Substitutions in a minibinder against the septum formation protein Maf

The target is the septum formation protein Maf from Selenomonadales.

Target sequence, possibly one domain of the protein: MAIVLASASPRRRELLAQIGCGFTVVTSDIIEDNTQDIPPEQLVILQAKIKAQSVAAVVDRHDIVIGADTIVVLDGQVYGKPKDTHDAKCMLFSLSGREHKVITGIAVVTRDILLTDYEVTTVKMAELTAEDIQRYVISGEPMDKAGAYAIQGKGAVFIERIDGCYSNVVGMPLRKLAKLLAKVGVSVP

Starting binder sequence: GKSIKEQLKELLKELIEEGEKIQKEKGPKEPPDRFIKQLKIDLKKGMSEEKLKIAVDYLREYIKEIQ

A model of the two together, with the target as the first chain:
């Protein structure tokens, strides 16, 4: 029995390693679909489940597979990964000076068990100047991040405060993940 | 002269009208629909003068590229 992280995200690897969890990384070619036809909480759970199940199909049946999916929501609109630098600029402009929500779904898959949960955290972004936005977009950091920013990276300087789970904003709510792992016999740390 | 907020409203209207005239479907160089929707929401809630100025600059650049 091994723990498998079904995510290519370096941030999720760091988070899982942080809590002393031995694991391997296996990803799939699942294309993210952040449609607006279901509630955001259901969307991230669905995407986390799909990622975990796709990896579970190609690893040992006794392995425990962890999937996750993160979105940013402002005024009911979903902000996924930007398509290009222009989209990143638009996202950062929209989030500038506003409170938004970071919502991450998690899935833990083993044998015939599927466990899911989600976490919501409120984040206040400072009001950004046009130069702030341009410099940050040029850095390239936004391009693989929901909402075009990373709280664990250069984008940290844009965050005034959070209300909720920090690791959720990074990409995986560790307290809720620990609760799901306990249900399948894994204790962390 | 016109306030920055009034300038933004006029540019937003112009952008939408020019996009409709050129194509029935939006092309790859148009602003994302999400950005336009959020800008309309922000106009109703209010924005700082500095954020309004940035929005005006963004819309003017897009309109220039459509032409």
């Amino acid at each position: 029995m091994a723990i498998v992280l079904a995510s290519a995200s370096p941030r999720r690897r760091e988070l899982l390693a942080q809590i002393g969890c031995g694991f391997t990384v296996v990803t799939s070619d699942i294309i993210e679909d952040n449609t607006q036809d279901i509630p955001p909480e259901q969307l991230v759970i669905l995407q986390a489940k799909i990622k975990a199940q796709s990896v579970a199909a190609v690893v040992d049946r006794h392995d425990i597979v962890i999937g996750a999916d993160t979105i940013v929501v402002l005024d009911g609109q979903v902000y996924g990964k930007p398509k290009d630098t222009h989209d990143a600029k638009c996202m950062l402009f929209s989030l500038s000076g506003r409170e938004h929500k970071v919502i991450t779904g998690i899935a833990v898959v083993t044998r015939d068990i599927l466990l899911t949960d989600y976490e919501v955290t409120t984040v206040k972004m400072a009001e950004l100047t046009a130069e702030d936005i341009q410099r940050y977009v040029i850095s390239g950091e936004p391009m693989d991040k929901a909402g075009a920013y990373a709280i664990q990276g250069k984008g940290a300087v844009f965050i005034e405060r959070i209300d909720g789970c920090y690791s959720n904003v990074v990409g995986m709510p560790l307290r809720k993940l620990a609760k799901l792992l306990a249900k399948v016999g894994v204790s962390v740390p | 002269g016109k306030s920055i907020k009034e300038q933004l409203k006029e540019l937003l209207k112009e952008l939408i009208e020019e996009g409709e005239k050129i194509q029935k479907e939006k092309g790859p160089k148009e602003p994302p629909d999400r950005f336009i929707k959020q800008l309309k929401i922000d106009l109703k809630k209010g924005m700082s003068e500095e954020k309004l100025k940035i929005a005006v600059d963004y819309l003017r650049e897009y309109i220039k590229e459509i032409q």

All structures and binding effects described here are inferred by computation, and none has been measured.

What happens with K51Q, in the binder's third helix? The variant is predicted to bind better than the start. The lysine hydrogen-bonds to the target backbone at F93, S94 and S96, whereas glutamine keeps only the packing against F93. In exchange, binder M47 reaches target F93 and binder Y58 engages target H86, which may outweigh the lost bonds. K51Q is carried forward.

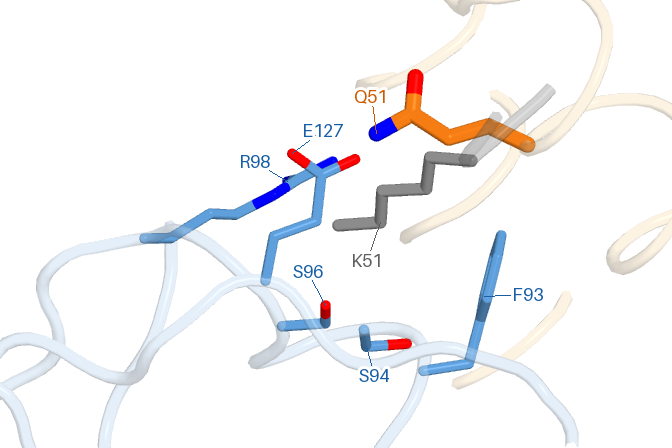
K51Q near target F93, S94, S96, R98 and E127, with the old side chain in gray, the new one in orange and target residues in blue. These views use one predicted model apiece and draw its polar contacts as dashes; only those that persist from model to model count as bonds in the text.

How does I54F, a turn further along that helix, fare? It comes out behind the best design so far in the prediction. Isoleucine lies against target F93 and A130, while phenylalanine touches F93 and T129. Binder M47 and Q51 both lose contact with target F93, suggesting that the rigid ring changes how its neighbors sit.

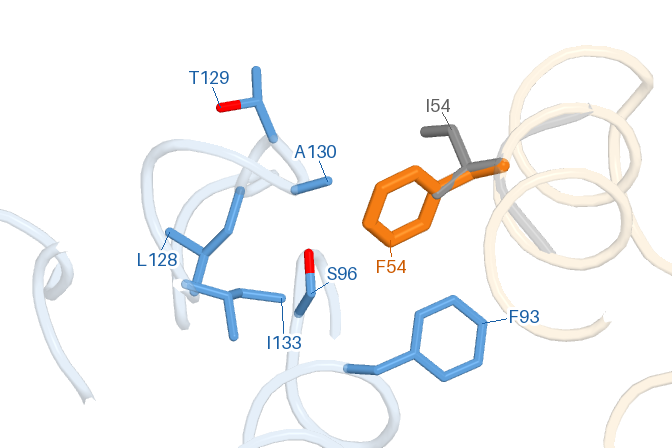
I54F, with the old binder laid onto the new pose, near target F93, T129, A130 and I133.

What does A55H do at the next position? It is predicted to impair binding. Alanine's methyl group rests on target F93, but histidine only grazes that ring. Binder M47 and Q51 also come away from it, and binder I54 leaves target A130. The larger, more polar side chain probably prevents a close fit.

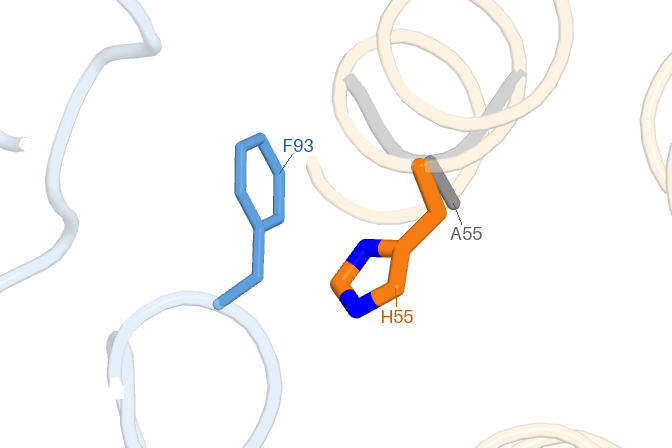
A55H beside target F93.

What is the effect of Q38R, in the binder's second helix? This variant is predicted to bind worse. Glutamine hydrogen-bonds to target D75, Q77 and Y79. Arginine trades that network for a salt bridge to D75 and puts its positive charge near target R98, while binder I41 and K45 lose their own contacts with target D75. A neutral amide, able to both donate and accept hydrogen bonds, seems the better match.

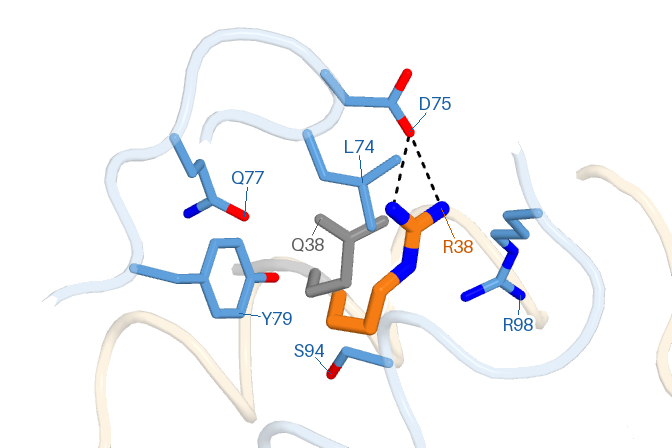
Q38R among target L74, D75, Q77, Y79, S94 and R98.

And L39F, just beside it? The substitution is predicted to be highly damaging. Leucine scarcely reaches target F93, and phenylalanine does pack against it. Elsewhere, however, binder Y58 loses its packing on target H86, and binder E61 loses its hydrogen bond to the same histidine. The added bulk may gain a local contact at the cost of unsettling the third helix.

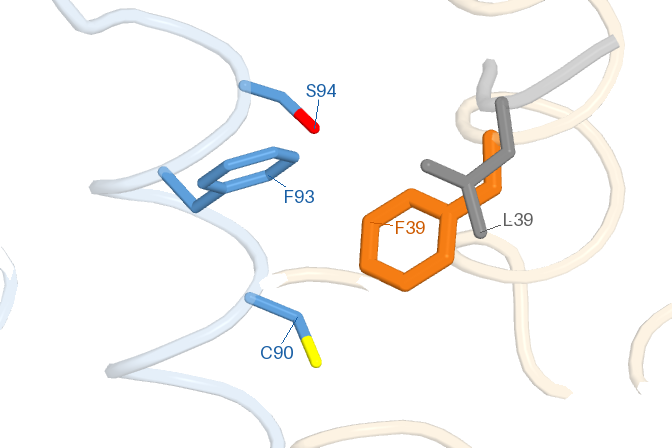
L39F near target C90, F93 and S94.

How does the second helix respond to Q38L? The variant comes out far behind in the prediction. Leucine lies against target Q77 and Y79, but its hydrocarbon side chain cannot make glutamine's hydrogen bonds to them or to D75. Since the two side chains are similar in size, the missing polar groups are the likely cause.

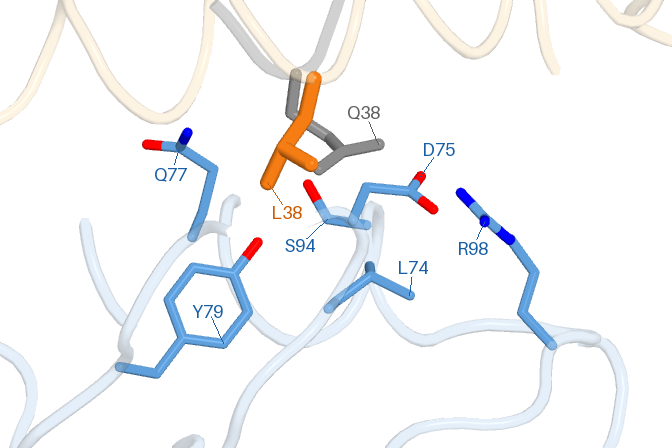
Q38L with target L74, D75, Q77, Y79, S94 and R98.

What follows from A55S, in the third helix? It is predicted to diminish binding sharply. Serine touches target F93 as alanine does, yet binder M47 and Q51 lose that ring and binder I54 loses target A130. Histidine brings the same losses, so size alone is an unlikely explanation. A hydroxyl group may be costly to bury against this nonpolar surface.

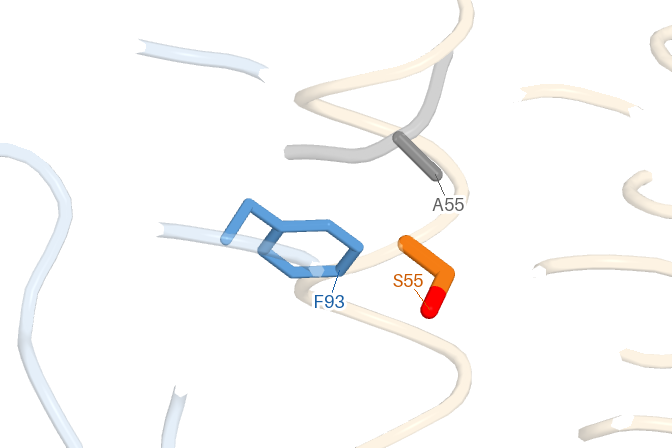
A55S next to target F93.

What about Q38D, back in the second helix? This variant is predicted to bind far worse. No reliable bound arrangement emerges, so there are no new contacts to compare with glutamine's hydrogen bonds. Aspartate is shorter, lacks the amide's donor group and would bring a negative charge toward target D75, any of which could contribute.

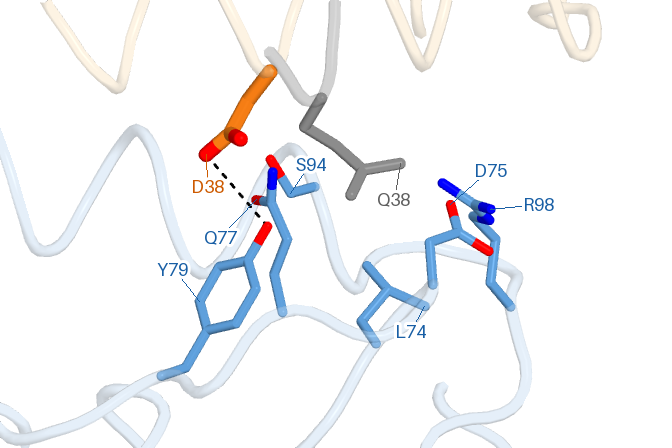
Q38D shown with target L74, D75, Q77, Y79, S94 and R98.

Where does A55P leave the design? It falls far behind in the prediction. Alanine's contact with target F93 disappears, and proline finds no lasting partner. Binder Y58 and E61 also lose their hydrogen bonds to target H86. Proline has no backbone NH to continue helical hydrogen bonding, so it plausibly distorts the third helix.

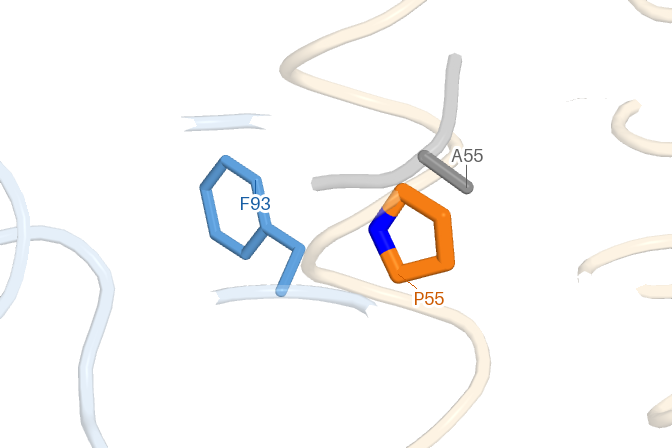
A55P alongside target F93.

What does I41M do in the second helix? It is predicted to be tolerated, with binding about unchanged. Methionine keeps isoleucine's packing against target D75 and also reaches Q77. Either sizeable nonpolar side chain appears able to cover this spot, and the extra contact brings no evident benefit. The best design so far retains I41.

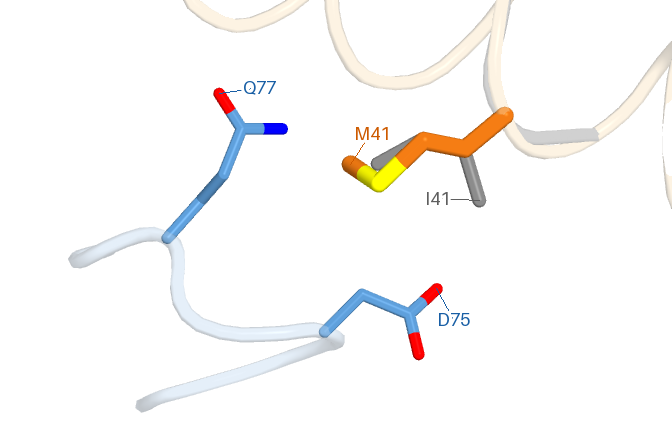
I41M near target D75 and Q77.

How does the neighboring substitution D42N turn out? It is predicted to improve binding. Aspartate forms a salt bridge with target R98 but also sits near the negative target D75, while neutral asparagine only brushes target F93 and R98. Binder K45 gives up its salt bridge to target D75 and packs against R98, and binder P31 and Y62 gain contacts with target D87 and C90, respectively. Relief of repulsion, together with this new packing, may outweigh the lost salt bridges. D42N joins K51Q in the best design so far.

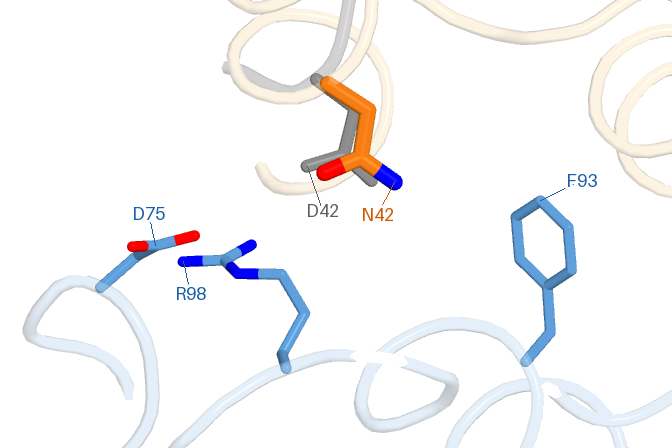
D42N with target D75, F93 and R98.

What comes of Y62L, late in the third helix? It is predicted to impair binding severely. Tyrosine spans target H86 and C90, whereas leucine reaches only H86. Binder P31 also loses target K83 and D87. The long aromatic side chain may help seat this end of the interface, and the return of salt bridges from binder K45 and E61 does not appear to compensate.

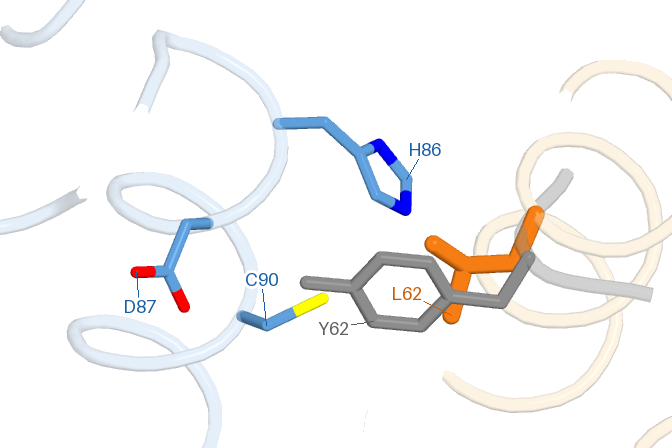
Y62L near target H86, D87 and C90.

How does I54M compare, earlier in that helix? It comes out about level in the prediction and is not carried forward. Methionine touches target F93 and A130 just as isoleucine does, and binder L39 gains contact with target F93. Unlike phenylalanine, a flexible aliphatic chain seems able to preserve the fit here.

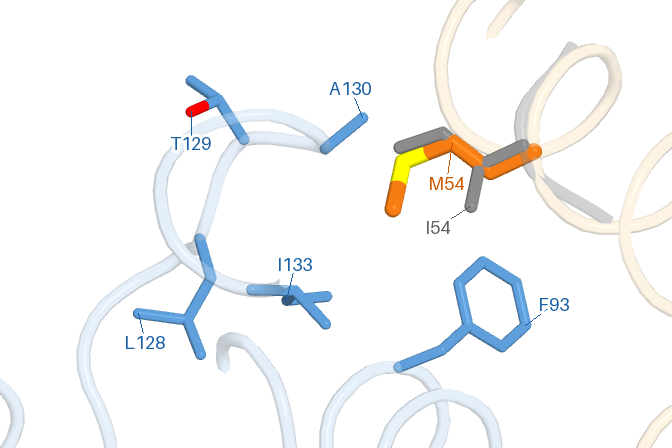
I54M among target F93, L128, T129, A130 and I133.

What is the result of K45Y, in the second helix? The variant is predicted to bind worse. Lysine lies along target R98 despite their shared positive charge, while tyrosine makes no persistent contact with the target. Binder Y62 also loses target C90. Removing a like-charge pairing apparently does not pay when the packing goes with it.

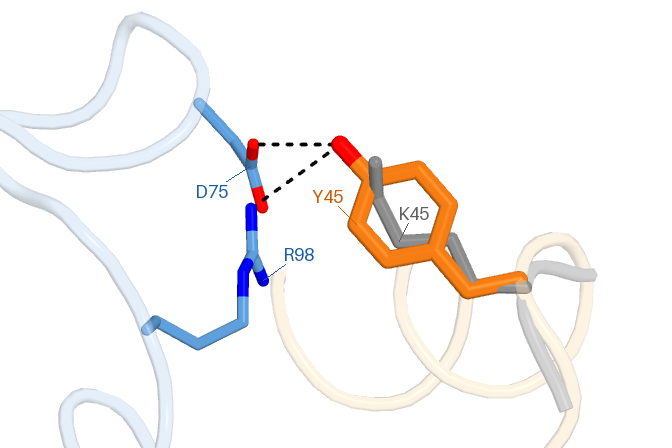
K45Y with target D75 and R98.

What happens in the third helix with Y58F? It is predicted to diminish binding greatly. The ring still meets target K89, C90 and F93, but both the packing and the backbone hydrogen bond with target H86 are gone. Binder P31 loses target K83 and D87 as well. Since only a hydroxyl group is removed, that group probably anchors the tyrosine at target H86.

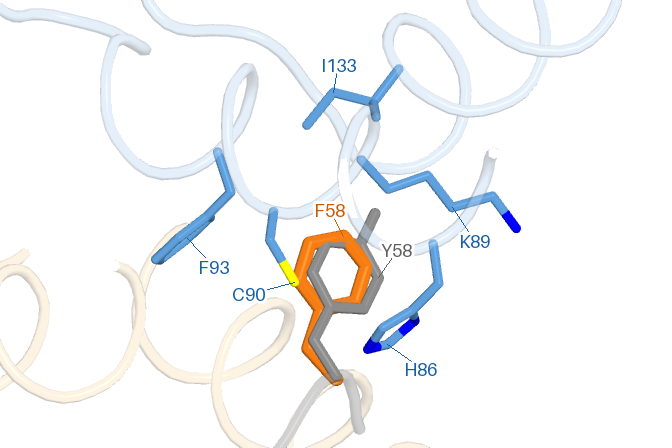
Y58F among target H86, K89, C90, F93 and I133.

And I41S, in the second helix? This variant is predicted to bind much worse. Isoleucine rests against target D75, which the short serine hardly reaches. Binder P31 loses target K83 and D87, and binder K45 shifts from target R98 back to D75. Taken with I41M, this suggests that the position needs nonpolar bulk, even though it faces a charged residue.

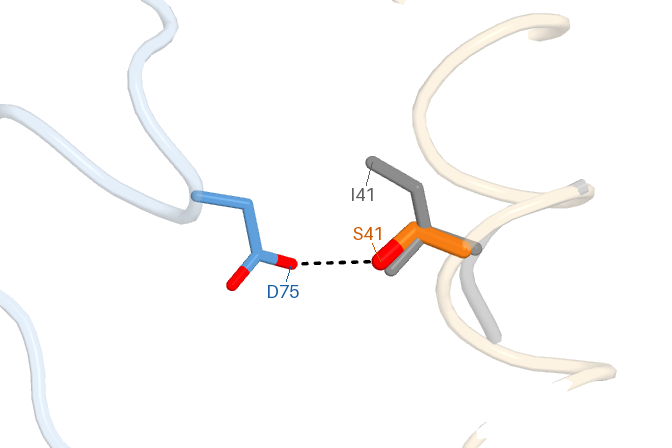
I41S beside target D75.

What does D33Q do near the beginning of the second helix? It is predicted to boost binding, and it is kept. Neither aspartate nor glutamine makes a stable contact with the target, so the contacts do not explain the gain. Removing a negative charge or changing the helix's stability could play a part, but both are conjecture.

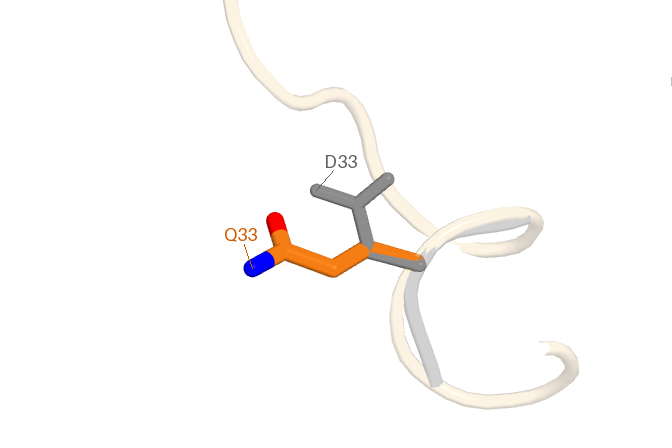
D33Q, with no target residue close enough to be drawn.

The best design overall combines D33Q/D42N/K51Q. It comes out far ahead of the start in the prediction, and its interface is modelled with confidence.

Final binder sequence: GKSIKEQLKELLKELIEEGEKIQKEKGPKEPPQRFIKQLKINLKKGMSEEQLKIAVDYLREYIKEIQ

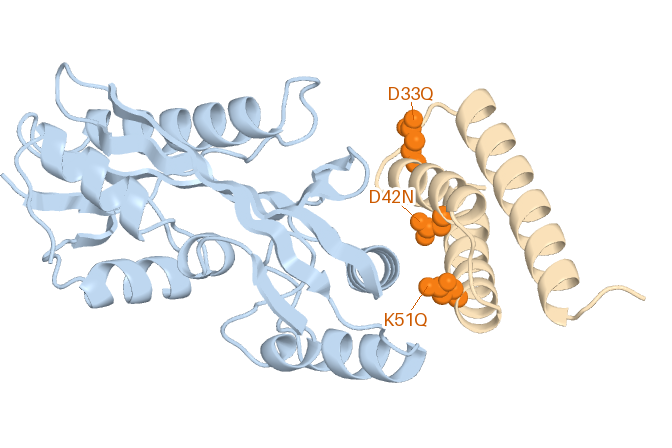
The whole final complex, with the target in pale blue, the binder in pale orange and the side chains changed by D33Q/D42N/K51Q as orange spheres.

What, then, does this target want from a binder? The predictions favor close, largely nonpolar packing around target F93, supplied by binder F35, M47, Q51, I54, A55 and Y58. Binder position 55 does best small and nonpolar, position 54 accepts isoleucine or methionine, and position 51 prefers glutamine to lysine. Toward target H86 and C90, the predictions favor tyrosines at binder positions 58 and 62, with the hydroxyl mattering at 58.

At the more polar patch formed by target D75, Q77 and Y79, they favor a hydrogen-bonding glutamine at binder position 38 and a sizeable nonpolar side chain at 41. Nearby, they prefer neutral asparagine to aspartate at 42 and lysine to tyrosine at 45, and away from direct contact they prefer glutamine to aspartate at 33. Binder R34 also engages target Q77, Y79 and D87, and binder P31 meets target K83 and D87, although no variant tests these binder positions, or 35 and 47.

The predictions argue against phenylalanine at binder positions 39 and 54, polar residues or proline at 55, charged or purely nonpolar replacements at 38, and trimming the side chains at 41, 58 or 62. They do not reliably reward an added salt bridge or an extra local contact, so each substitution is best judged by its effect on the whole interface.